The target is a GNAT-family N-acetylglutamate synthase from Thermoactinomycetaceae.

Target sequence: MFTVRRAIPEDREAILQLLQQAGVSEKGVDRHLGNFLLVEEPLEGRKVGTAGLEIHGDRGLLRSFIMERNAWNAKTGMELIAVVLSFVQRLELKEIYLLTGVSPKIFECFGFQPVKWEELPGEIRDSVDDRVKESAAVPMVYRRIGREIT

Starting minibinder sequence: MSEEEMARRHPGFREELRRDFGYRGPGDESDVRVELLNEDRRSIVRQAKELIMRFVEAGGSVKELARILEEAREKNELIQ

Modelled complex:
């Protein structure tokens, strides 16, 4: 059974190592470390995944959802997505942004809408690494009406 | 839509859940525990199944969703 918990300062190196091994941007990790989540495997508590949230006022950027290839399957992957979405939606942010490289339809089903890069708030757009801006990633937003989760 | 109603409308839905996500039935428990929330493992499964059912209601398939998750994980493309 995997455990999801909030990152603490001692987790910094493990998070950076996971991102580096996945080839994912490390931009902004130190500034937002306390809003990263860690996924620990059951036997030795080894850190096998992470997901990050950047808080920019009343807006959030969900980022860097990473799991080691041999650590999960479709079941745990889907359950981790449900956990991460529940976590961010409970924070009562007005808007939650993410960048996805998969079909936007998946996140549309989860309550997100695609938006254009020029429509991103400046704080959110400026925090995104140029590598992601140059990719085929699609920006998406969840706009809180405040009562979707029970 | 409940899991029961989805199964009635889409014959084979429960078999697809078993095949592609390993869900066996109402007693399913998550393989994930959350320390930061007071949330039980059955609630996590219900939330996961709800997301799957939303995808199916929108015209997707259980197999397609499982494939997207696997490909996205291998390439770190789900949420960048």
């Amino acid at each position: 059974m995997f455990t999801v918990r909030r990152a603490i300062p001692e987790d910094r190196e493990a998070i950076l190592q996971l991102l580096q091994q996945a080839g994912v941007s490390e931009k902004g990790v130190d500034r937002h470390l306390g809003n990263f989540l860690l996924v620990e495997e059951p036997l030795e508590g080894r850190k096998v995944g992470t997901a990050g949230l950047e808080i920019h006022g009343d807006r959030g950027l969900l980022r860097s959802f990473i799991m080691e290839r041999n650590a999960w399957n479709a079941k745990t992957g889907m359950e981790l997505i449900a956990v991460v979405l529940s976590f961010v939606q409970r924070l009562e942010l007005k808007e939650i942004y993410l960048l996805t490289g998969v079909s936007p339809k998946i996140f549309e089903c989860f309550g997100f809408q695609p938006v254009k890069w020029e429509e991103l708030p400046g704080e959110i757009r400026d925090s995104v690494d140029d590598r992601v801006k140059e990719s085929a990633a699609v920006p998406m937003v969840y706009r809180r009406i405040g009562r979707e989760i029970t | 839509m409940s899991e029961e109603e989805m199964a009635r409308r889409h014959p084979g839905f429960r078999e697809e859940l078993r095949r592609d996500f390993g869900y066996r039935g109402p007693g399913d428990e998550s393989d994930v525990r959350v320390e930061l929330l007071n949330e039980d493992r059955r609630s996590i499964v219900r939330q996961a199944k709800e997301l799957i059912m939303r995808f199916v209601e929108a015209g997707g398939s259980v197999k397609e969703l499982a494939r997207i998750l696997e490909e996205a994980r291998e390439k770190n493309e789900l949420i960048q």

Binding has not been measured; every structure and outcome here is a computed prediction.

The first candidate changes the binder's L to Y at position 69 and I to R at position 79. L69 touches target M78, while I79 lies among target L62, R63, F65, L98 and F107. Does predicted affinity rise or fall relative to the starting design, our baseline?

It falls sharply, and the baseline stays. The model cannot place this candidate reliably. Burying a charge in a largely hydrophobic site is a plausible cause, though the tyrosine may contribute.

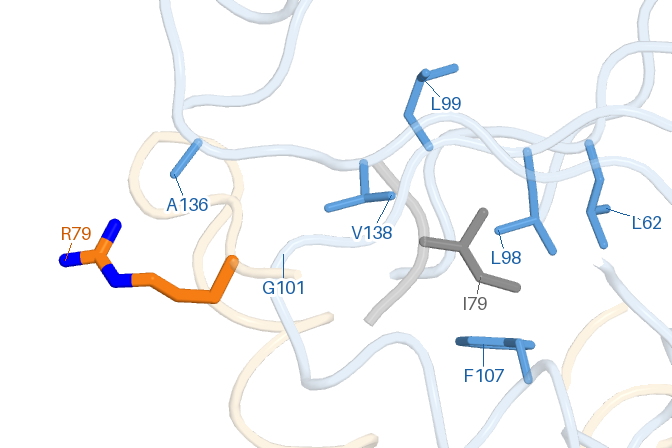
I to R at position 79, overlaid on the earlier pose near target L62, L98 and F107, with the old side chain gray, the new orange and the target blue. Here and below, any dashes link polar atoms that lie close in one sampled model; the text follows the consensus of the predictions, so the two can differ.

The next candidate has I to V at position 44, which rests against target E79 and V83, and Q to M at position 80, whose backbone pairs with target L99. Claim: it binds better in the model. Agree or disagree?

Disagree; it is about equal, and neither substitution is kept. Those contacts survive, probably because valine resembles isoleucine and backbone pairing needs no particular side chain.

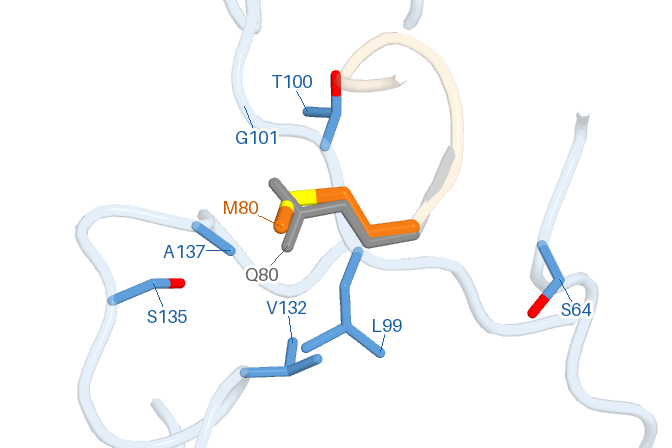
Q to M at position 80, near target S64, L99 and V132.

Binder Y23 touches target K75 and hydrogen-bonds to E79; binder E77 pairs with the backbone of target G101. Do Y to W at position 23 and E to L at position 77 weaken predicted binding?

No, it is essentially unchanged, and the baseline stands. W23 adds target M78, while L77 trades G101 for target V24, so gains may offset losses.

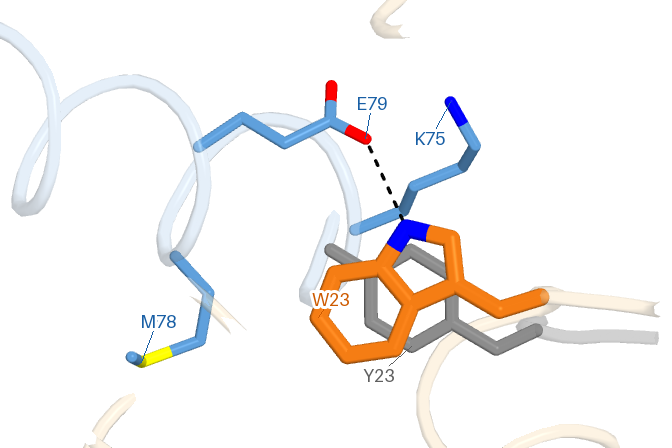
Y to W at position 23, beside target K75, M78 and E79.

Binder F55, in the third helix, leans on target I106. With F to I at position 55, is predicted affinity gained or lost?

Neither, so phenylalanine stays. Isoleucine reaches target I106, C109 and F110, suggesting that this hydrophobic patch does not require an aromatic partner.

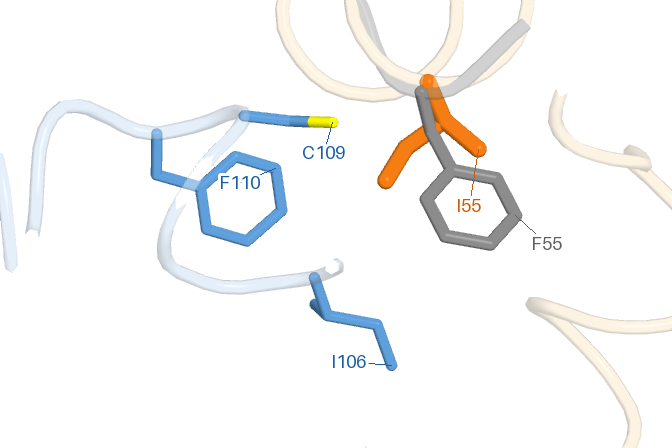
F to I at position 55, with target I106, C109 and F110.

Binder R33 touches target M1 and pairs with the backbone of F2 and V4; binder N76 contacts target A22 and I66. Claim: R to L at position 33 with N to Q at position 76 improves predicted binding. Agree or disagree?

Agree, and this candidate becomes the baseline. L33 keeps the old contacts and adds target T3, while Q76 now hydrogen-bonds to the backbone of target M67 and R69. Either extra packing or a better anchored tail could explain the gain.

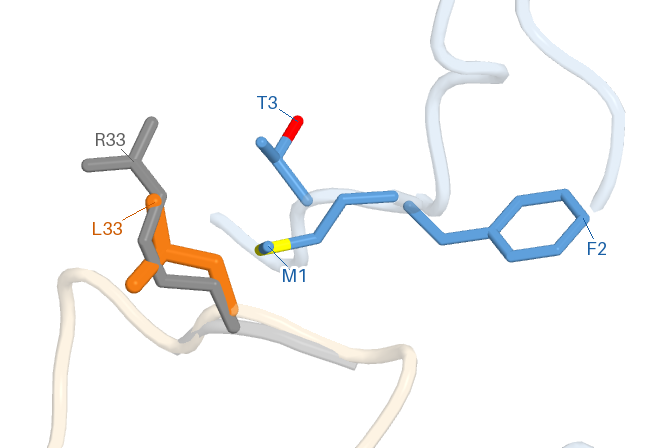
R to L at position 33, alongside target M1, F2 and T3.

Binder D31 forms a salt bridge with target K75 but sits near the target's acidic E79. Does D to Q at position 31 weaken modelled binding?

Yes, and aspartate stays. Glutamine preserves the backbone bonds to target F2 and E79 but loses the bridge. The attraction to K75 apparently outweighs the repulsion from E79.

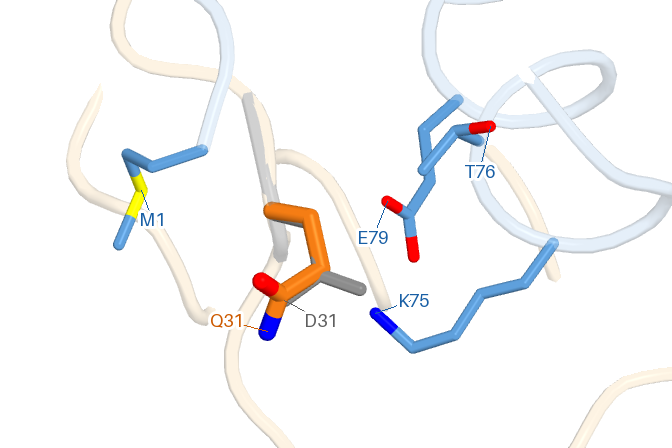
D to Q at position 31, near target K75, T76 and E79.

Binder E39 makes a salt bridge with target R90, and binder A48 sits against target M78 and E79. Do E to R at position 39 and A to Y at position 48 raise or lower predicted affinity?

They lower it and are dropped. R39 puts a positive charge beside R90. Y48 keeps alanine's partners, but binder Y23 loses its hold on target K75 and E79. Repulsion, crowding or both may be responsible.

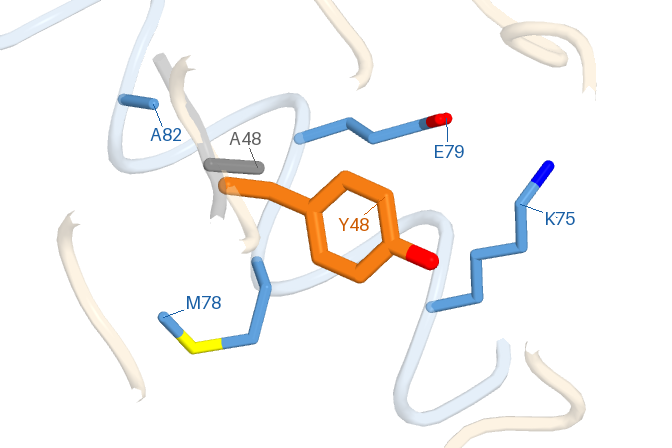
A to Y at position 48, facing target M78, E79 and A82.

Now take F to H at position 21, which packs against target A74 and M78, and E to Q at position 39, the partner of target R90. Claim: predicted binding improves. Agree or disagree?

Disagree; it is far worse, and the baseline holds. H21 has no stable target contact, and Q39 only grazes target V83. Losing hydrophobic packing and a salt bridge together probably hurts, though their shares cannot be separated.

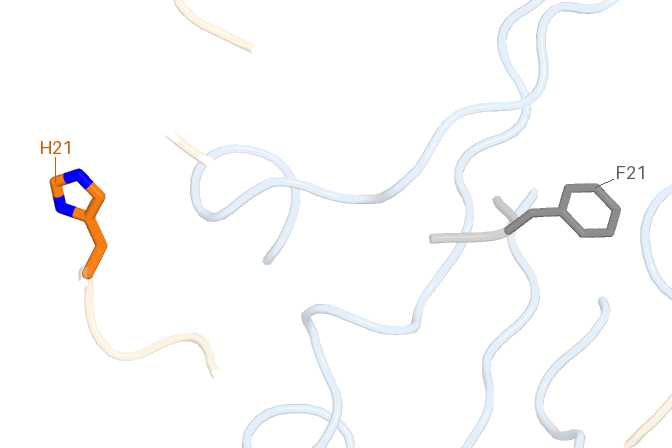
F to H at position 21, with the old binder overlaid on the new pose and no target residue near enough to draw.

Binder R54 only brushes target C109 and F110. Does R to K at position 54 weaken predicted binding?

No, it is about level, and arginine remains. Lysine keeps the charge and still skims C109, so there seems little to disturb.

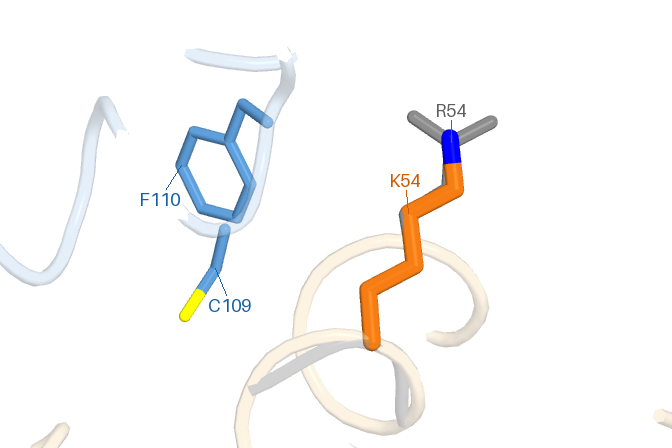
R to K at position 54, near target C109 and F110.

Binder S30 rests on target E79, and binder D31 bridges to target K75. With S to E at position 30 and D to T at position 31, does computed affinity go up or down?

Down, so both are discarded. E30 makes scant contact. T31 hydrogen-bonds to target T76 and E79, but the salt bridges to target K75 and R90 disappear. This fits a preference for negative charge at position 31, although E30 near E79 may also cost something.

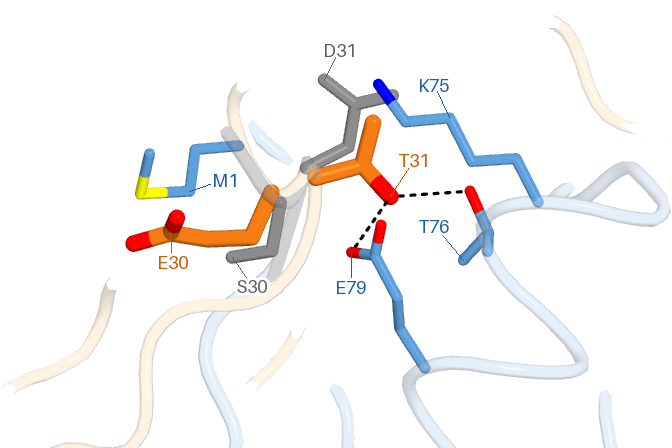
S to E at position 30 and D to T at position 31, with target M1, K75, T76 and E79.

Binder E29 bonds through its backbone to target K75. Binder R73 lies against target R69 and W72 and hydrogen-bonds to R69's backbone. Claim: E to W at position 29 with R to L at position 73 strengthens predicted binding. Agree or disagree?

Disagree; the prediction is much worse, and neither is kept. W29 retains its backbone bond, whereas L73 keeps only W72. Losing the grip on R69 may matter, as may removing an acid near K75.

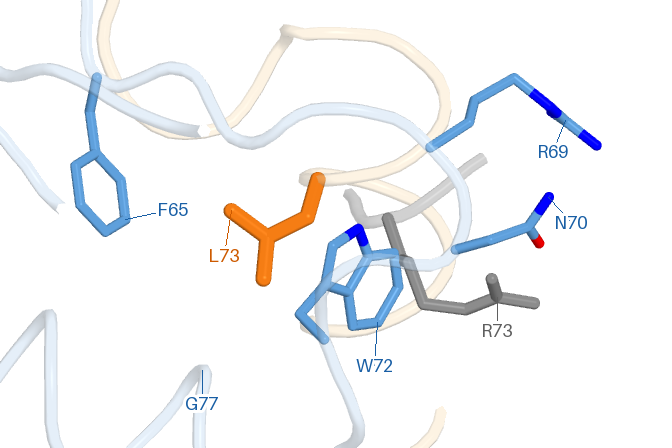
R to L at position 73, near target F65, R69 and W72.

Binder L65, in the fourth helix, touches target M78 and I106. Does L to I at position 65 make a weaker binder in the model?

No, it is about the same, and leucine stays. Isoleucine retains only I106, suggesting that this particular contact with M78 is dispensable.

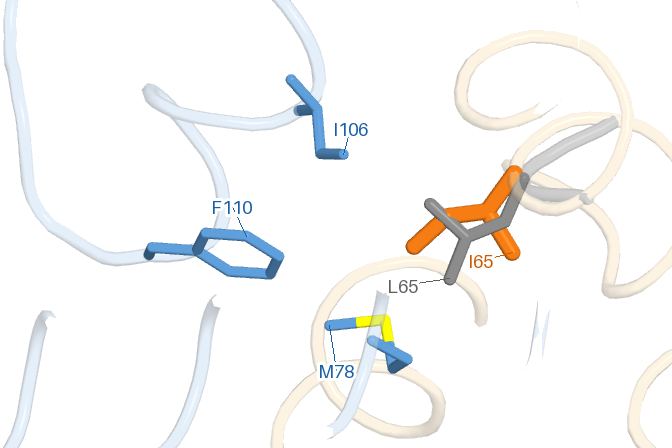
L to I at position 65, with target M78, I106 and F110.

Binder R73 contacts target R69 and W72, and binder E74 forms a salt bridge with R69. Do R to F at position 73 and E to W at position 74 gain or lose predicted affinity?

Neither, so the baseline continues. F73 nestles among target F65, M67, W72, G77 and I81, and W74 lies against R69. Broader hydrophobic packing may compensate for the lost polar interactions.

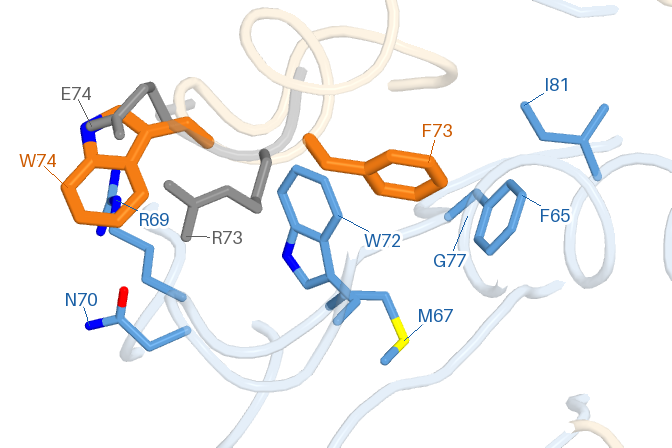
R to F at position 73 and E to W at position 74, among target F65, M67, R69, W72 and I81.

Consider E to G at position 74, where the baseline has both a salt bridge and a backbone bond to target R69. Claim: modelled binding is better. Agree or disagree?

Disagree; it is roughly equal, and glycine is not adopted. The backbone bond persists without the bridge, which therefore seems to add little.

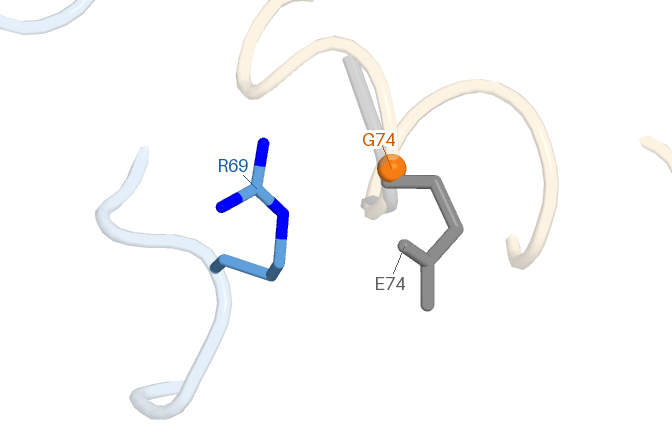
E to G at position 74, beside target R69.

Binder V32, in a long loop, touches target L80. Does V to F at position 32 weaken predicted binding?

No, it strengthens it, giving a new baseline. The ring reaches target F2, V4, T76 and E79 as well as L80. It likely fills a mostly hydrophobic hollow that valine is too small to occupy.

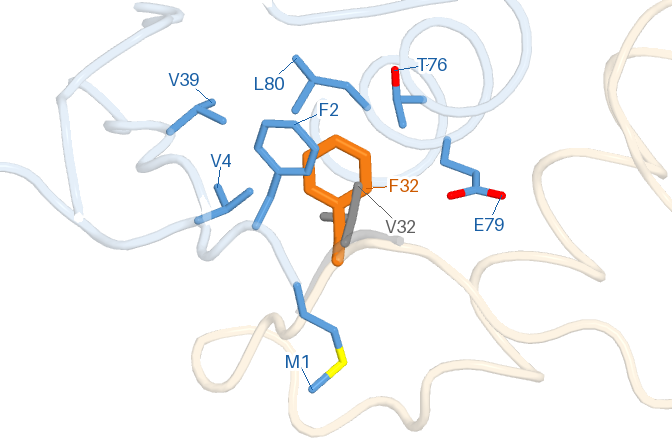
V to F at position 32, among target F2, V4, T76, E79 and L80.

Nearby, binder V34 sits against target V4 and V83. Does V to R at position 34 increase or decrease expected affinity?

It decreases it greatly, so valine stays. R34 instead contacts target M1 and T3 and pairs with the backbone of target F2. The loop appears to slip out of register, perhaps to avoid burying a charge.

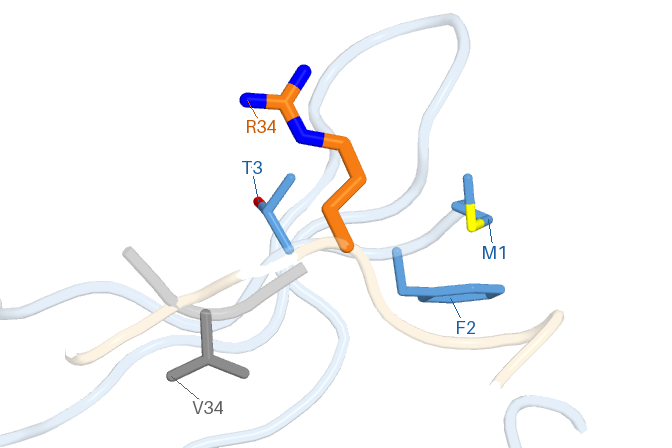
V to R at position 34, with the old binder overlaid on the new pose near target M1, F2 and T3.

Binder E74 still packs against target R69 and pairs with its charge. Claim: E to Q at position 74 improves predicted binding. Agree or disagree?

Disagree; it is about even, and glutamate remains. Glutamine keeps only the backbone bond to R69, again suggesting that this salt bridge is optional.

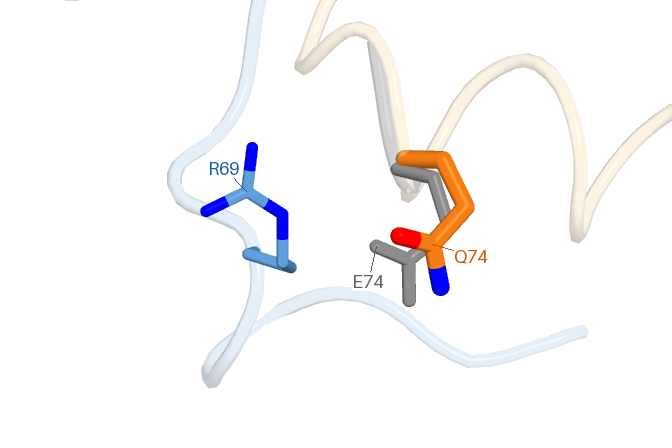
E to Q at position 74, next to target R69.

Binder L37 touches target V83, F87 and R90, while binder R73 holds target R69 and W72. Do L to A at position 37 and R to T at position 73 weaken computed binding?

Yes, and both are set aside. A37 scarcely reaches R90, and T73 touches target M67 and W72 without bonding to R69. Either shortened side chain could account for the loss.

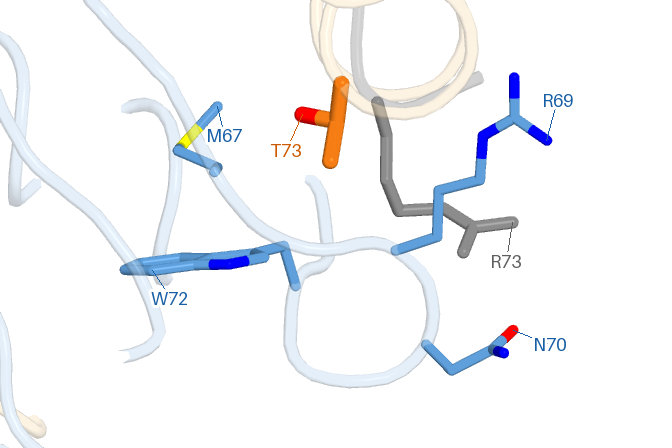
R to T at position 73, near target M67, R69 and W72.

Binder E50, in the third helix, has no consistent target contact. With E to D at position 50, is predicted affinity gained or lost?

Neither, and the baseline is retained. Aspartate makes no lasting contact either, so the position probably lies outside the interface.

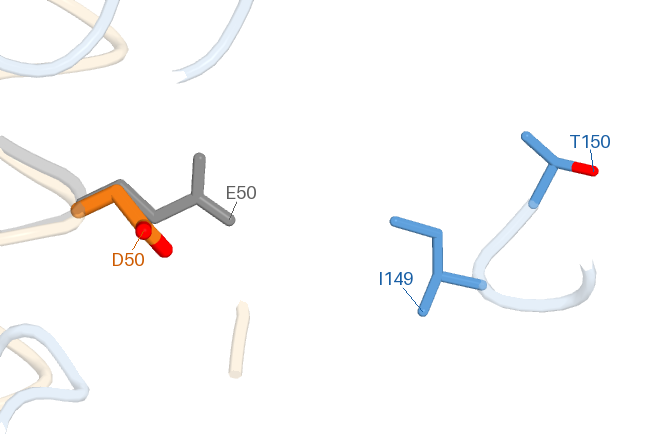
E to D at position 50, with target I149 and T150.

The best design overall carries R to L at position 33, N to Q at position 76 and V to F at position 32. It is predicted to bind far better than the start, with a confidently modelled interface.

Final sequence: MSEEEMARRHPGFREELRRDFGYRGPGDESDFLVELLNEDRRSIVRQAKELIMRFVEAGGSVKELARILEEAREKQELIQ

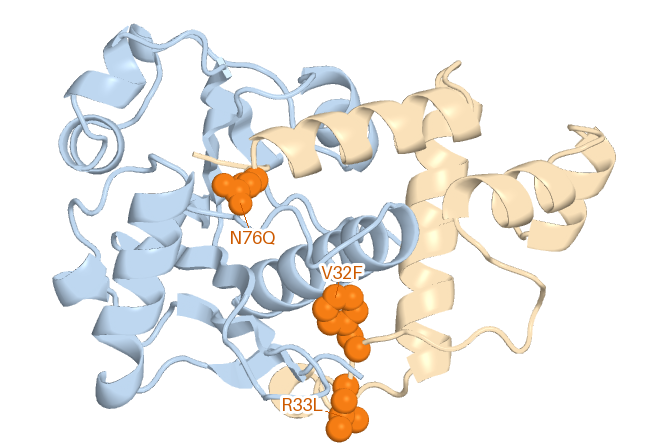
The final complex, with the target pale blue, the binder pale orange and the side chains that differ from the start as orange spheres.

The predictions favor a binder loop that pairs its backbone with target F2 and V4 and presents hydrophobic side chains: an aromatic at position 32, a compact one at 34 and probably leucine at 37. They favor aspartate at 31 facing target K75 and, less certainly, glutamate at 39 facing target R90. Binder L33 and Q76 are supported only as a pair.

Combined substitutions also suggest keeping binder F21 against target M78, binder I79 in its hydrophobic site, and arginine at 73, although aromatics at 73 and 74 together do about as well. Binder positions 50, 54, 55, 65 and 74 tolerate the replacements tried. The predictions argue against placing charges on hydrophobic patches, setting a positive residue beside target R90, or giving up the salt bridge to target K75.